Substitutions in a minibinder directed against a Thermomonospora 4'-phosphopantetheinyl transferase

The target was a 4'-phosphopantetheinyl transferase from Thermomonospora, modelled with this sequence: MSAADGARFTDSGGVDLADALRLGRAAERTGPAVLARALTERELCECRLAGDRFITEAAIRFSIKESVVKALGGLPPGGRLRDIEVGPAAGDALHRRVRLHGPVRERAAARSGEELRAGAAEWAPGLVLGWAIGTTGRS

The starting design was a 77-residue minibinder: MSERDRRLIERVKREAVRILQRFFRGDDRRARALERLMRGEEPDEEDVEEVSRELGQSPEELARRFRRFMRAIAEAL

Predicted complex (target, then binder):
């Protein structure tokens, strides 16, 4: 099948499961640099503000970033997970704003008429399920 | 909301179920319980008790979390 099977851009959805406990253990073993590669400085600051929920906030952002990658059919050349910036909780902890940068922003803009929505929930202690949907709705 | 967006939301919901089922890999009881909960049906109590034991949550709490999660996806619009 052709790269046009990447018409999954018009399918525009993604879901991802992140394991906050496993992420926390990995950060303890190898240091926090693994988190910094995927998170913007603003995101790192926001995770630090979460205190004892630092790793959970990071897992939320990882699950959303991966869901966005799936919704867009992969990362474009030169794209980074940091190019998918996830905001803090805003009243409704299940929805999160997403801001796109660099090549990822450009790929999303080429999808014309879609608006990206995202969120995540802790399904069970330490297990985060994130989602992203590129909708064409007007309301 | 467009019919395209409705189909997308339903596909995302189904993918979420598939991911959870894969997470519990090889355990048909858990997969059955989650599938029934997704459909709003009552799963077999033995299946739900097994899932509850592993996740440390009551069957009712799991059902509430699942419904809340699916509602949030639907309300993305």
């Amino acid at each position: 099948m052709s790269a046009a099977d990447g018409a999954r851009f018009t399918d525009s959805g993604g879901v991802d499961l992140a394991d906050a406990l496993r992420l926390g253990r990995a950060a303890e073993r190898t240091g926090p640099a693994v988190l910094a590669r995927a998170l913007t400085e603003r995101e790192l600051c926001e995770c630090r503000l979460a205190g004892d929920r630092f790793i959970t906030e990071a897992a939320i952002r990882f699950s959303i970033k991966e869901s966005v990658v799936k919704a867009l059919g992969g990362l474009p050349p030169g794209g980074r997970l940091r190019d998918i910036e996830v905001g803090p909780a805003a009243g409704d902890a299940l929805h999160r704003r997403v801001r796109l940068h660099g090549p990822v922003r450009e790929r999303a803009a080429a999808r014309s008429g879609e608006e990206l929505r995202a969120g995540a929930a802790e399904w069970a202690p330490g297990l985060v399920l994130g989602w992203a949907i590129g909708t064409t709705g007007r309301s | 909301m467009s019919e395209r967006d409705r189909r997308l939301i339903e596909r995302v919901k189904r993918e979420a179920v598939r991911i959870l089922q894969r997470f519990f890999r090889g355990d048909d009881r858990r997969a059955r319980a989650l599938e029934r909960l997704m459909r709003g049906e009552e799963p077999d109590e033995e299946d739900v008790e097994e899932v509850s034991r592993e996740l440390g949550q009551s069957p009712e709490e799991l059902a509430r979390r699942f419904r809340r999660f699916m509602r949030a996806i639907a309300e993305a619009l």

The site lay mainly on the target's β-strands, where Val15, Leu17, Trp123, Leu129, Trp131 and Ile133 formed a hydrophobic surface that the binder engaged chiefly through helices 1 and 4. All structures and binding changes described here were computed predictions, not observations. Each variant was made from, and compared with, the best design so far, termed the baseline. Substitutions always refer to the binder.

(1) Predicted affinity following p.Phe66Asp turned out essentially unchanged. In helix 4, the phenylalanine had made no stable target contact, and the aspartate only grazed target Trp123. This marginal role may explain why a charge was tolerated. The starting design remained the baseline.

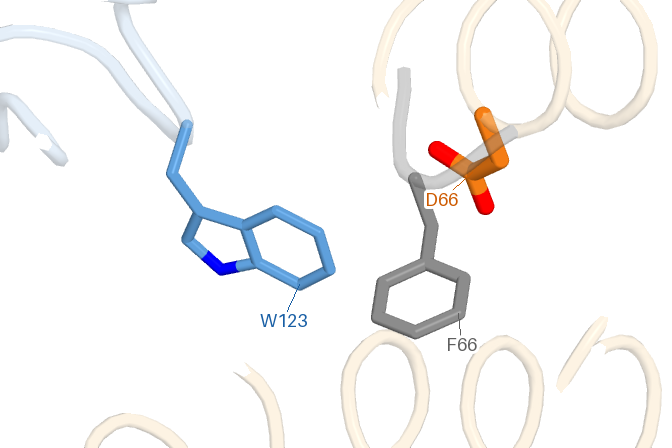
The p.Phe66Asp substitution beside target Trp123, with the old side chain in gray, the new one in orange and the target in blue. Dashes in these pictures mark polar contacts in a single prediction; the discussion ignores those that don't recur across predictions.

(2) Modelled binding, given p.Arg68Ala, stayed level. Both side chains at this helix 4 position merely brushed target Leu94, suggesting that the arginine's length and charge contributed little. The baseline was kept.

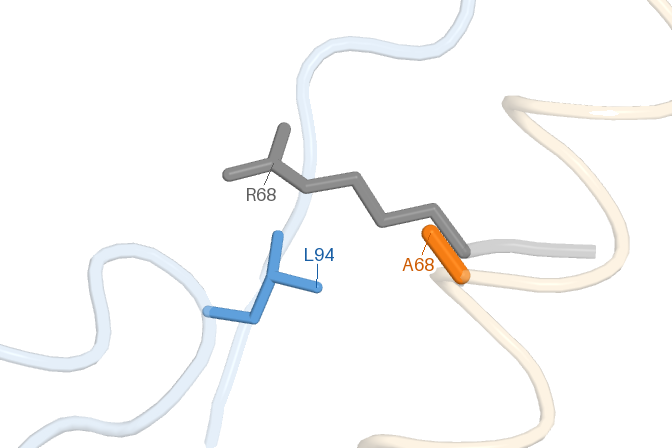
The p.Arg68Ala substitution beside target Leu94.

(3) The next variant carried p.Leu8Tyr, which hurt predicted binding. In helix 1, the leucine had rested against target Ser12 and Ile133. The tyrosine could not be placed reliably, so a poor fit of its larger ring was only a possible explanation. The variant was discarded.

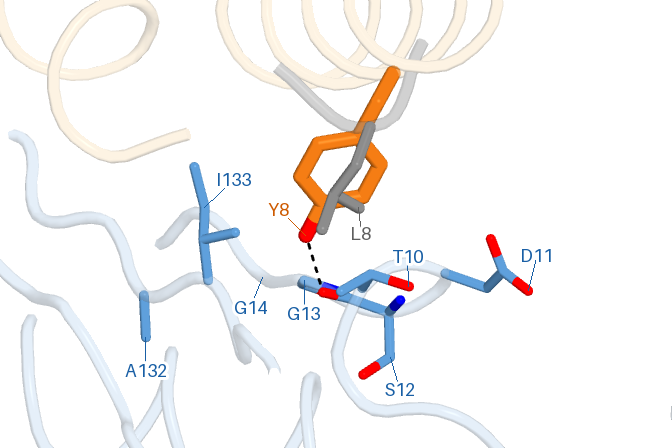
The p.Leu8Tyr substitution near target Thr10 to Gly14, Ala132 and Ile133.

(4) Together, p.Ile19Gln and p.Arg68Ala were predicted to strengthen binding. In helix 1, the isoleucine had touched target Val15 and Leu17, whereas the glutamine lay against target Asp16, a plausible neighbour for a polar amide. Binder Met38 and Leu55 gained contact with target Trp123, although binder Asp5 lost its hydrogen bonds to target Thr136. Because p.Arg68Ala alone had been neutral, the glutamine probably supplied the gain. Both substitutions entered the baseline.

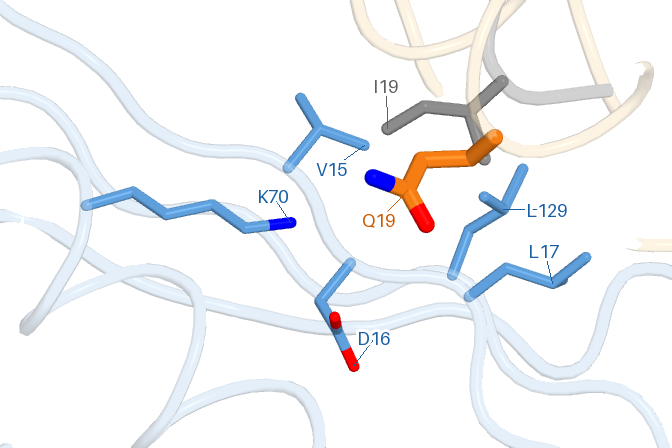
The p.Ile19Gln substitution with target Val15, Asp16, Leu17, Lys70 and Leu129.

(5) When placed in the baseline, p.Leu8Gly and p.Leu55Trp shifted predicted binding unfavourably. Glycine gave up the leucine's contacts with target Ser12 and Ile133 and may have loosened helix 1. In helix 3, tryptophan kept target Trp123 and Ala124 and reached Pro125, but binder Leu62 lost its packing and backbone hydrogen bond with target Trp123. Either substitution could have been responsible, and neither was retained.

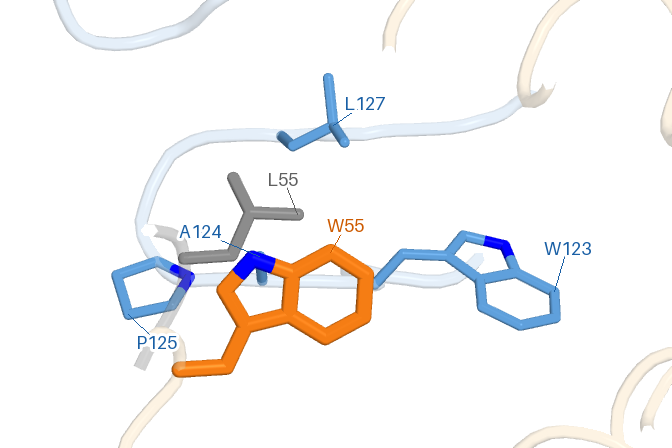
The p.Leu55Trp substitution with target Trp123, Ala124, Pro125 and Leu127.

(6) Computed affinity following p.Phe23Lys turned out lower. The helix 1 phenylalanine had lain against target Leu17, Asp19 and Leu127. Lysine still reached both leucines and formed a salt bridge with the aspartate, but it brought a positive charge close to target Arg22. That repulsion and the loss of the ring probably outweighed the new pairing, and the phenylalanine stayed.

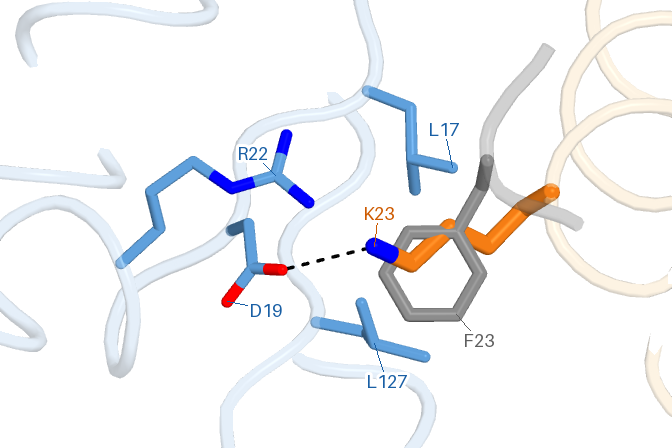
The p.Phe23Lys substitution with target Leu17, Asp19, Arg22 and Leu127.

(7) With p.Val12Leu and p.Gln57Ala, predicted binding rose. The baseline's helix 1 valine had touched only target Val15, while the longer leucine also covered Gly13 and Gly14, whose lack of side chains leaves the strand backbone accessible. The loop alanine gave up the glutamine's contact with target Pro125. Broader packing by the leucine was a plausible cause, but neither substitution was tested alone. Both were carried forward.

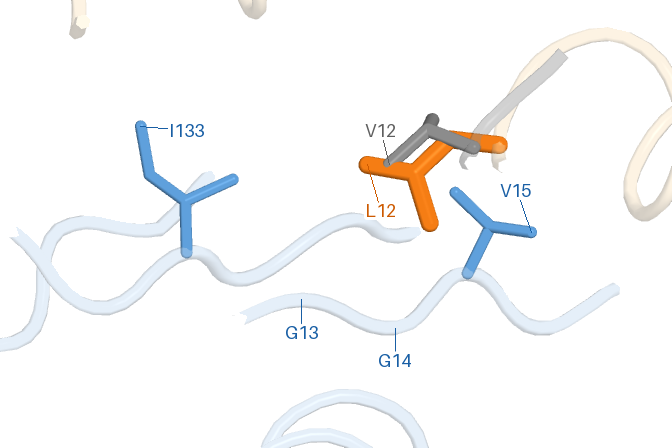
The p.Val12Leu substitution with target Gly13, Gly14, Val15 and Ile133.

(8) Another variant combined p.Leu62Gln and p.Phe66Ile in helix 4. It impaired modelled binding. Binder Leu62 had met target Trp123 through both packing and a backbone hydrogen bond, whereas the glutamine scarcely reached it. At binder position 66, contact moved from target Leu129 to Trp123. Poorer hydrophobic coverage of either target residue could explain the decline, and the pair was dropped.

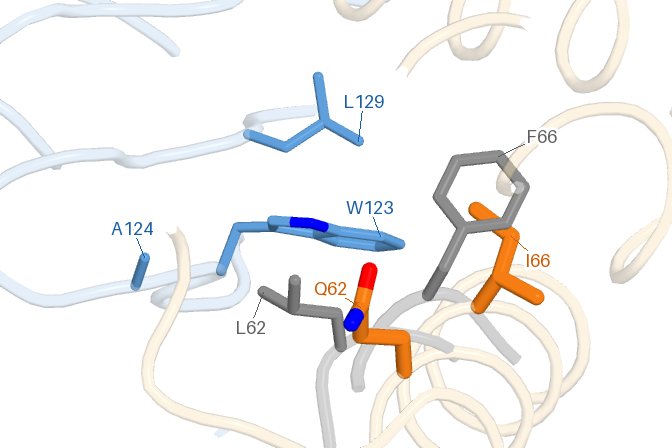
The p.Leu62Gln and p.Phe66Ile substitutions with target Trp123, Ala124 and Leu129.

(9) The pair p.Glu15Leu and p.Ala76Leu was predicted to weaken binding. In helix 1, leucine touched target Val15 just as the glutamate had. In helix 4, the other leucine kept the alanine's packing against target Arg117 and Trp131, but lost Ile133 and the backbone hydrogen bond to Arg117. Its bulk may have prevented close approach, although its effect was not isolated. Neither substitution was kept.

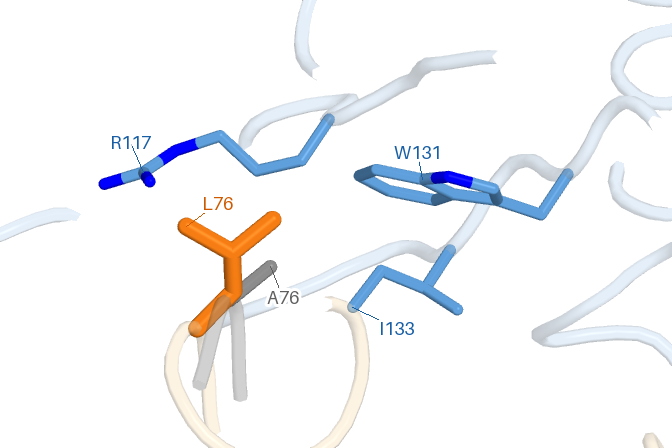
The p.Ala76Leu substitution with target Arg117, Trp131 and Ile133.

(10) Introduced into the baseline, p.Leu37Ile left predicted binding about where it was. Neither isomer made a persistent target contact from this helix 2 position, and the baseline stood.

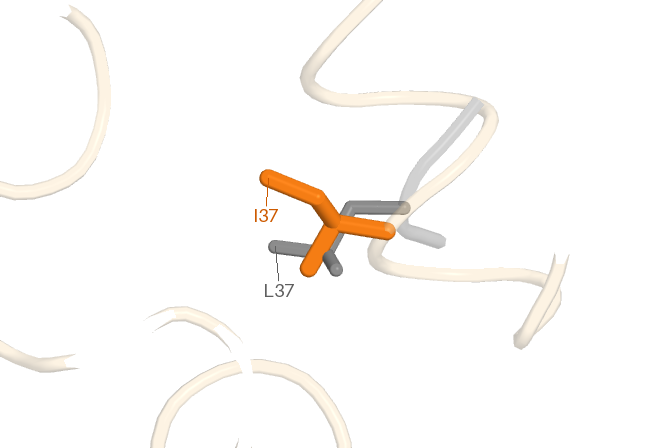
The p.Leu37Ile substitution, with no target residue near enough to be drawn.

(11) Predicted affinity following p.Arg4Ile and p.Leu34Ile was about the same. The helix 1 arginine had formed a salt bridge with target Asp11 while lying near target Arg138, and the isoleucine instead touched target Thr10. The lost attraction and lost repulsion may have cancelled. In helix 2, either residue at position 34 met target Trp123. The variant was not adopted.

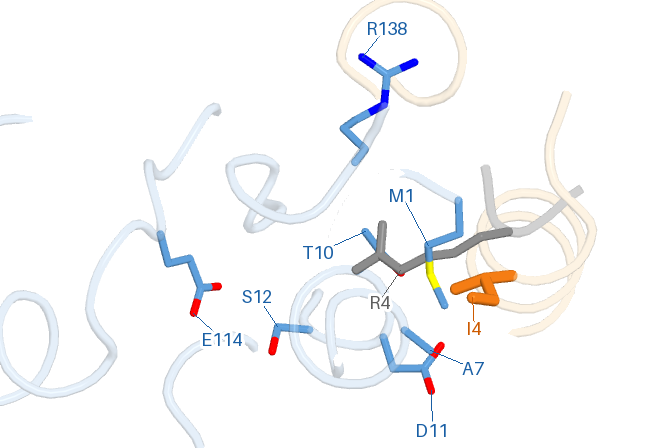
The p.Arg4Ile substitution among target residues including Thr10, Asp11, Ser12, Glu114 and Arg138.

(12) Computed binding, given p.Leu20Val, rose. The helix 1 leucine had contacted target Leu17, Trp123 and Leu129, whereas the valine retained only Trp123. The contacts therefore did not explain the gain, although a smaller side chain might have eased crowding. This variant became the baseline.

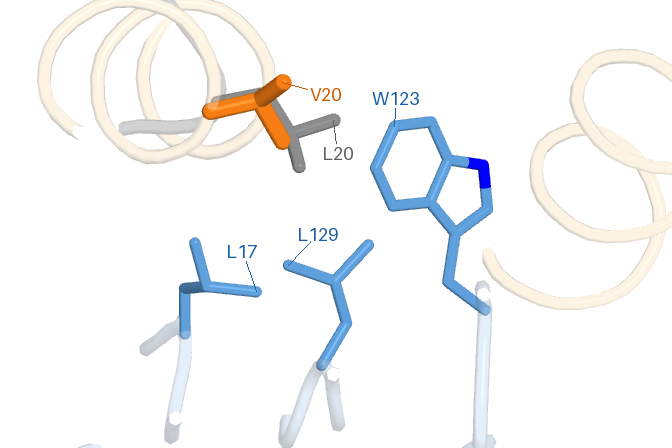
The p.Leu20Val substitution with target Leu17, Trp123 and Leu129.

(13) Next came p.Phe66Met, which severely hurt predicted binding. Methionine kept the phenylalanine's contact with target Leu129 and added Trp123, while binder Arg4 and Ala72 lost target Thr10 and Trp131, respectively. These changes did not readily explain so large a decline. Since aspartate had been tolerated here in the starting design, the ring may have become important only once it engaged target Leu129. The phenylalanine was retained.

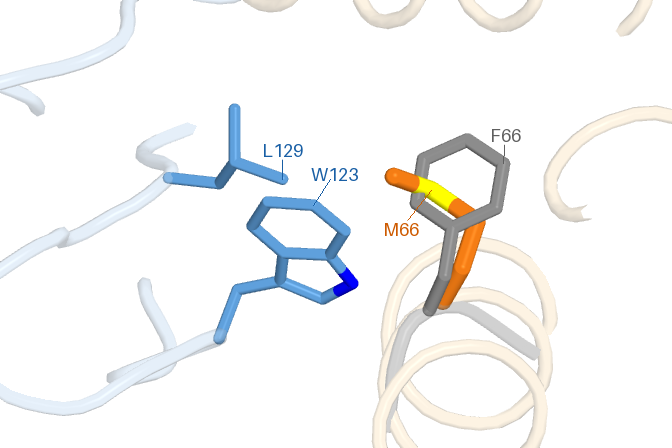
The p.Phe66Met substitution with target Trp123 and Leu129.

(14) In the model, p.Arg65Lys left binding essentially unchanged. Both helix 4 side chains lay against target Trp123, and a hydrogen bond moved from the backbone of that residue to the backbone of target Glu122. Either long, basic residue apparently served, and the baseline kept its arginine.

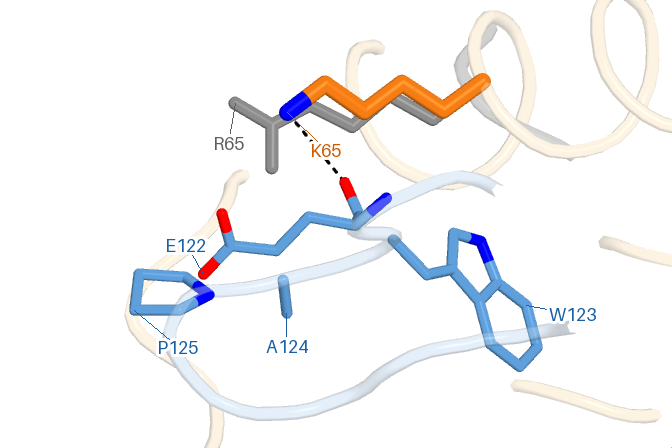
The p.Arg65Lys substitution with target Glu122, Trp123, Ala124 and Pro125.

(15) Placed in the baseline, p.Ile73Val did not appreciably shift predicted binding. The shorter branched side chain preserved this helix 4 contact with target Trp131, suggesting that the extra carbon was dispensable. The baseline was unchanged.

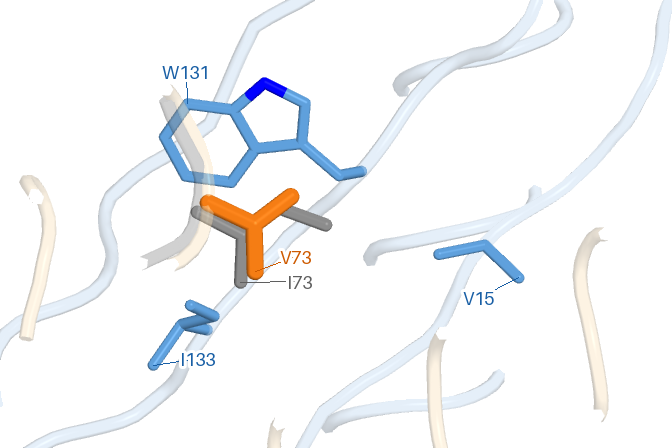
The p.Ile73Val substitution with target Val15, Trp131 and Ile133.

(16) Predicted affinity following p.Met38Gln and p.Ile73Met turned out far lower. In helix 2, the polar glutamine lost the methionine's contact with target Trp123. In helix 4, the new methionine kept target Trp131 and also reached Val15. Uncovering target Trp123 or replacing a compact branched side chain with a flexible one could each have contributed. The variant was rejected.

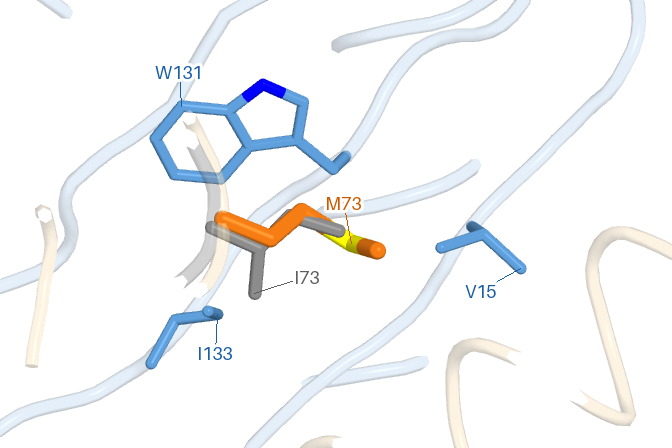
The p.Ile73Met substitution with target Val15, Trp131 and Ile133.

The best design was variant 12, which carried p.Val12Leu, p.Ile19Gln, p.Leu20Val, p.Gln57Ala and p.Arg68Ala and was predicted, with a confidently modelled interface, to bind far better than the starting design: MSERDRRLIERLKREAVRQVQRFFRGDDRRARALERLMRGEEPDEEDVEEVSRELGASPEELARRFRAFMRAIAEAL

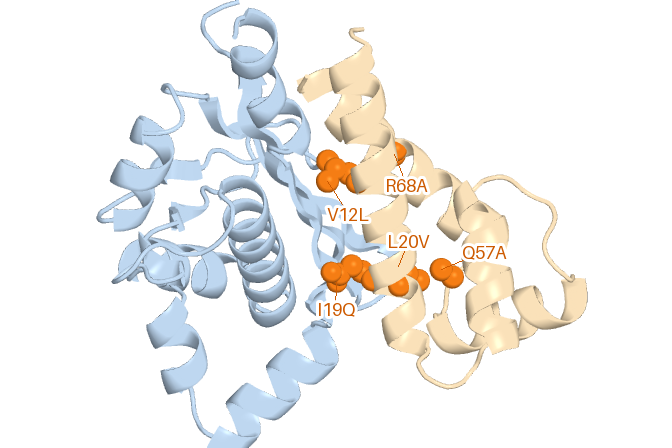
The final complex, with the target in pale blue, the binder in pale orange and the substituted side chains as orange spheres.

Overall, the predictions favoured hydrophobic coverage of the target's strands. Target Trp123 was surrounded by binder Val20, Leu34, Met38, Leu55 and Leu62, with arginine or lysine at position 65. Target Trp131 was covered by binder Phe69, Ala72 and Ala76, with isoleucine or valine at position 73, and target Leu129 by binder Phe66 and Phe69. Along binder helix 1, the favoured combination was leucine at positions 8 and 12, polar glutamine at 19, compact valine at 20 and an aromatic ring at 23.

The predictions disfavoured tyrosine at binder position 8, lysine at 23 and especially methionine at 66. Less certainly, because these were tested only in pairs, they argued against glycine at 8, polar residues at 38 or 62, and added bulk at 55 or 76. An extra contact, even a salt bridge, did not by itself bring stronger predicted binding.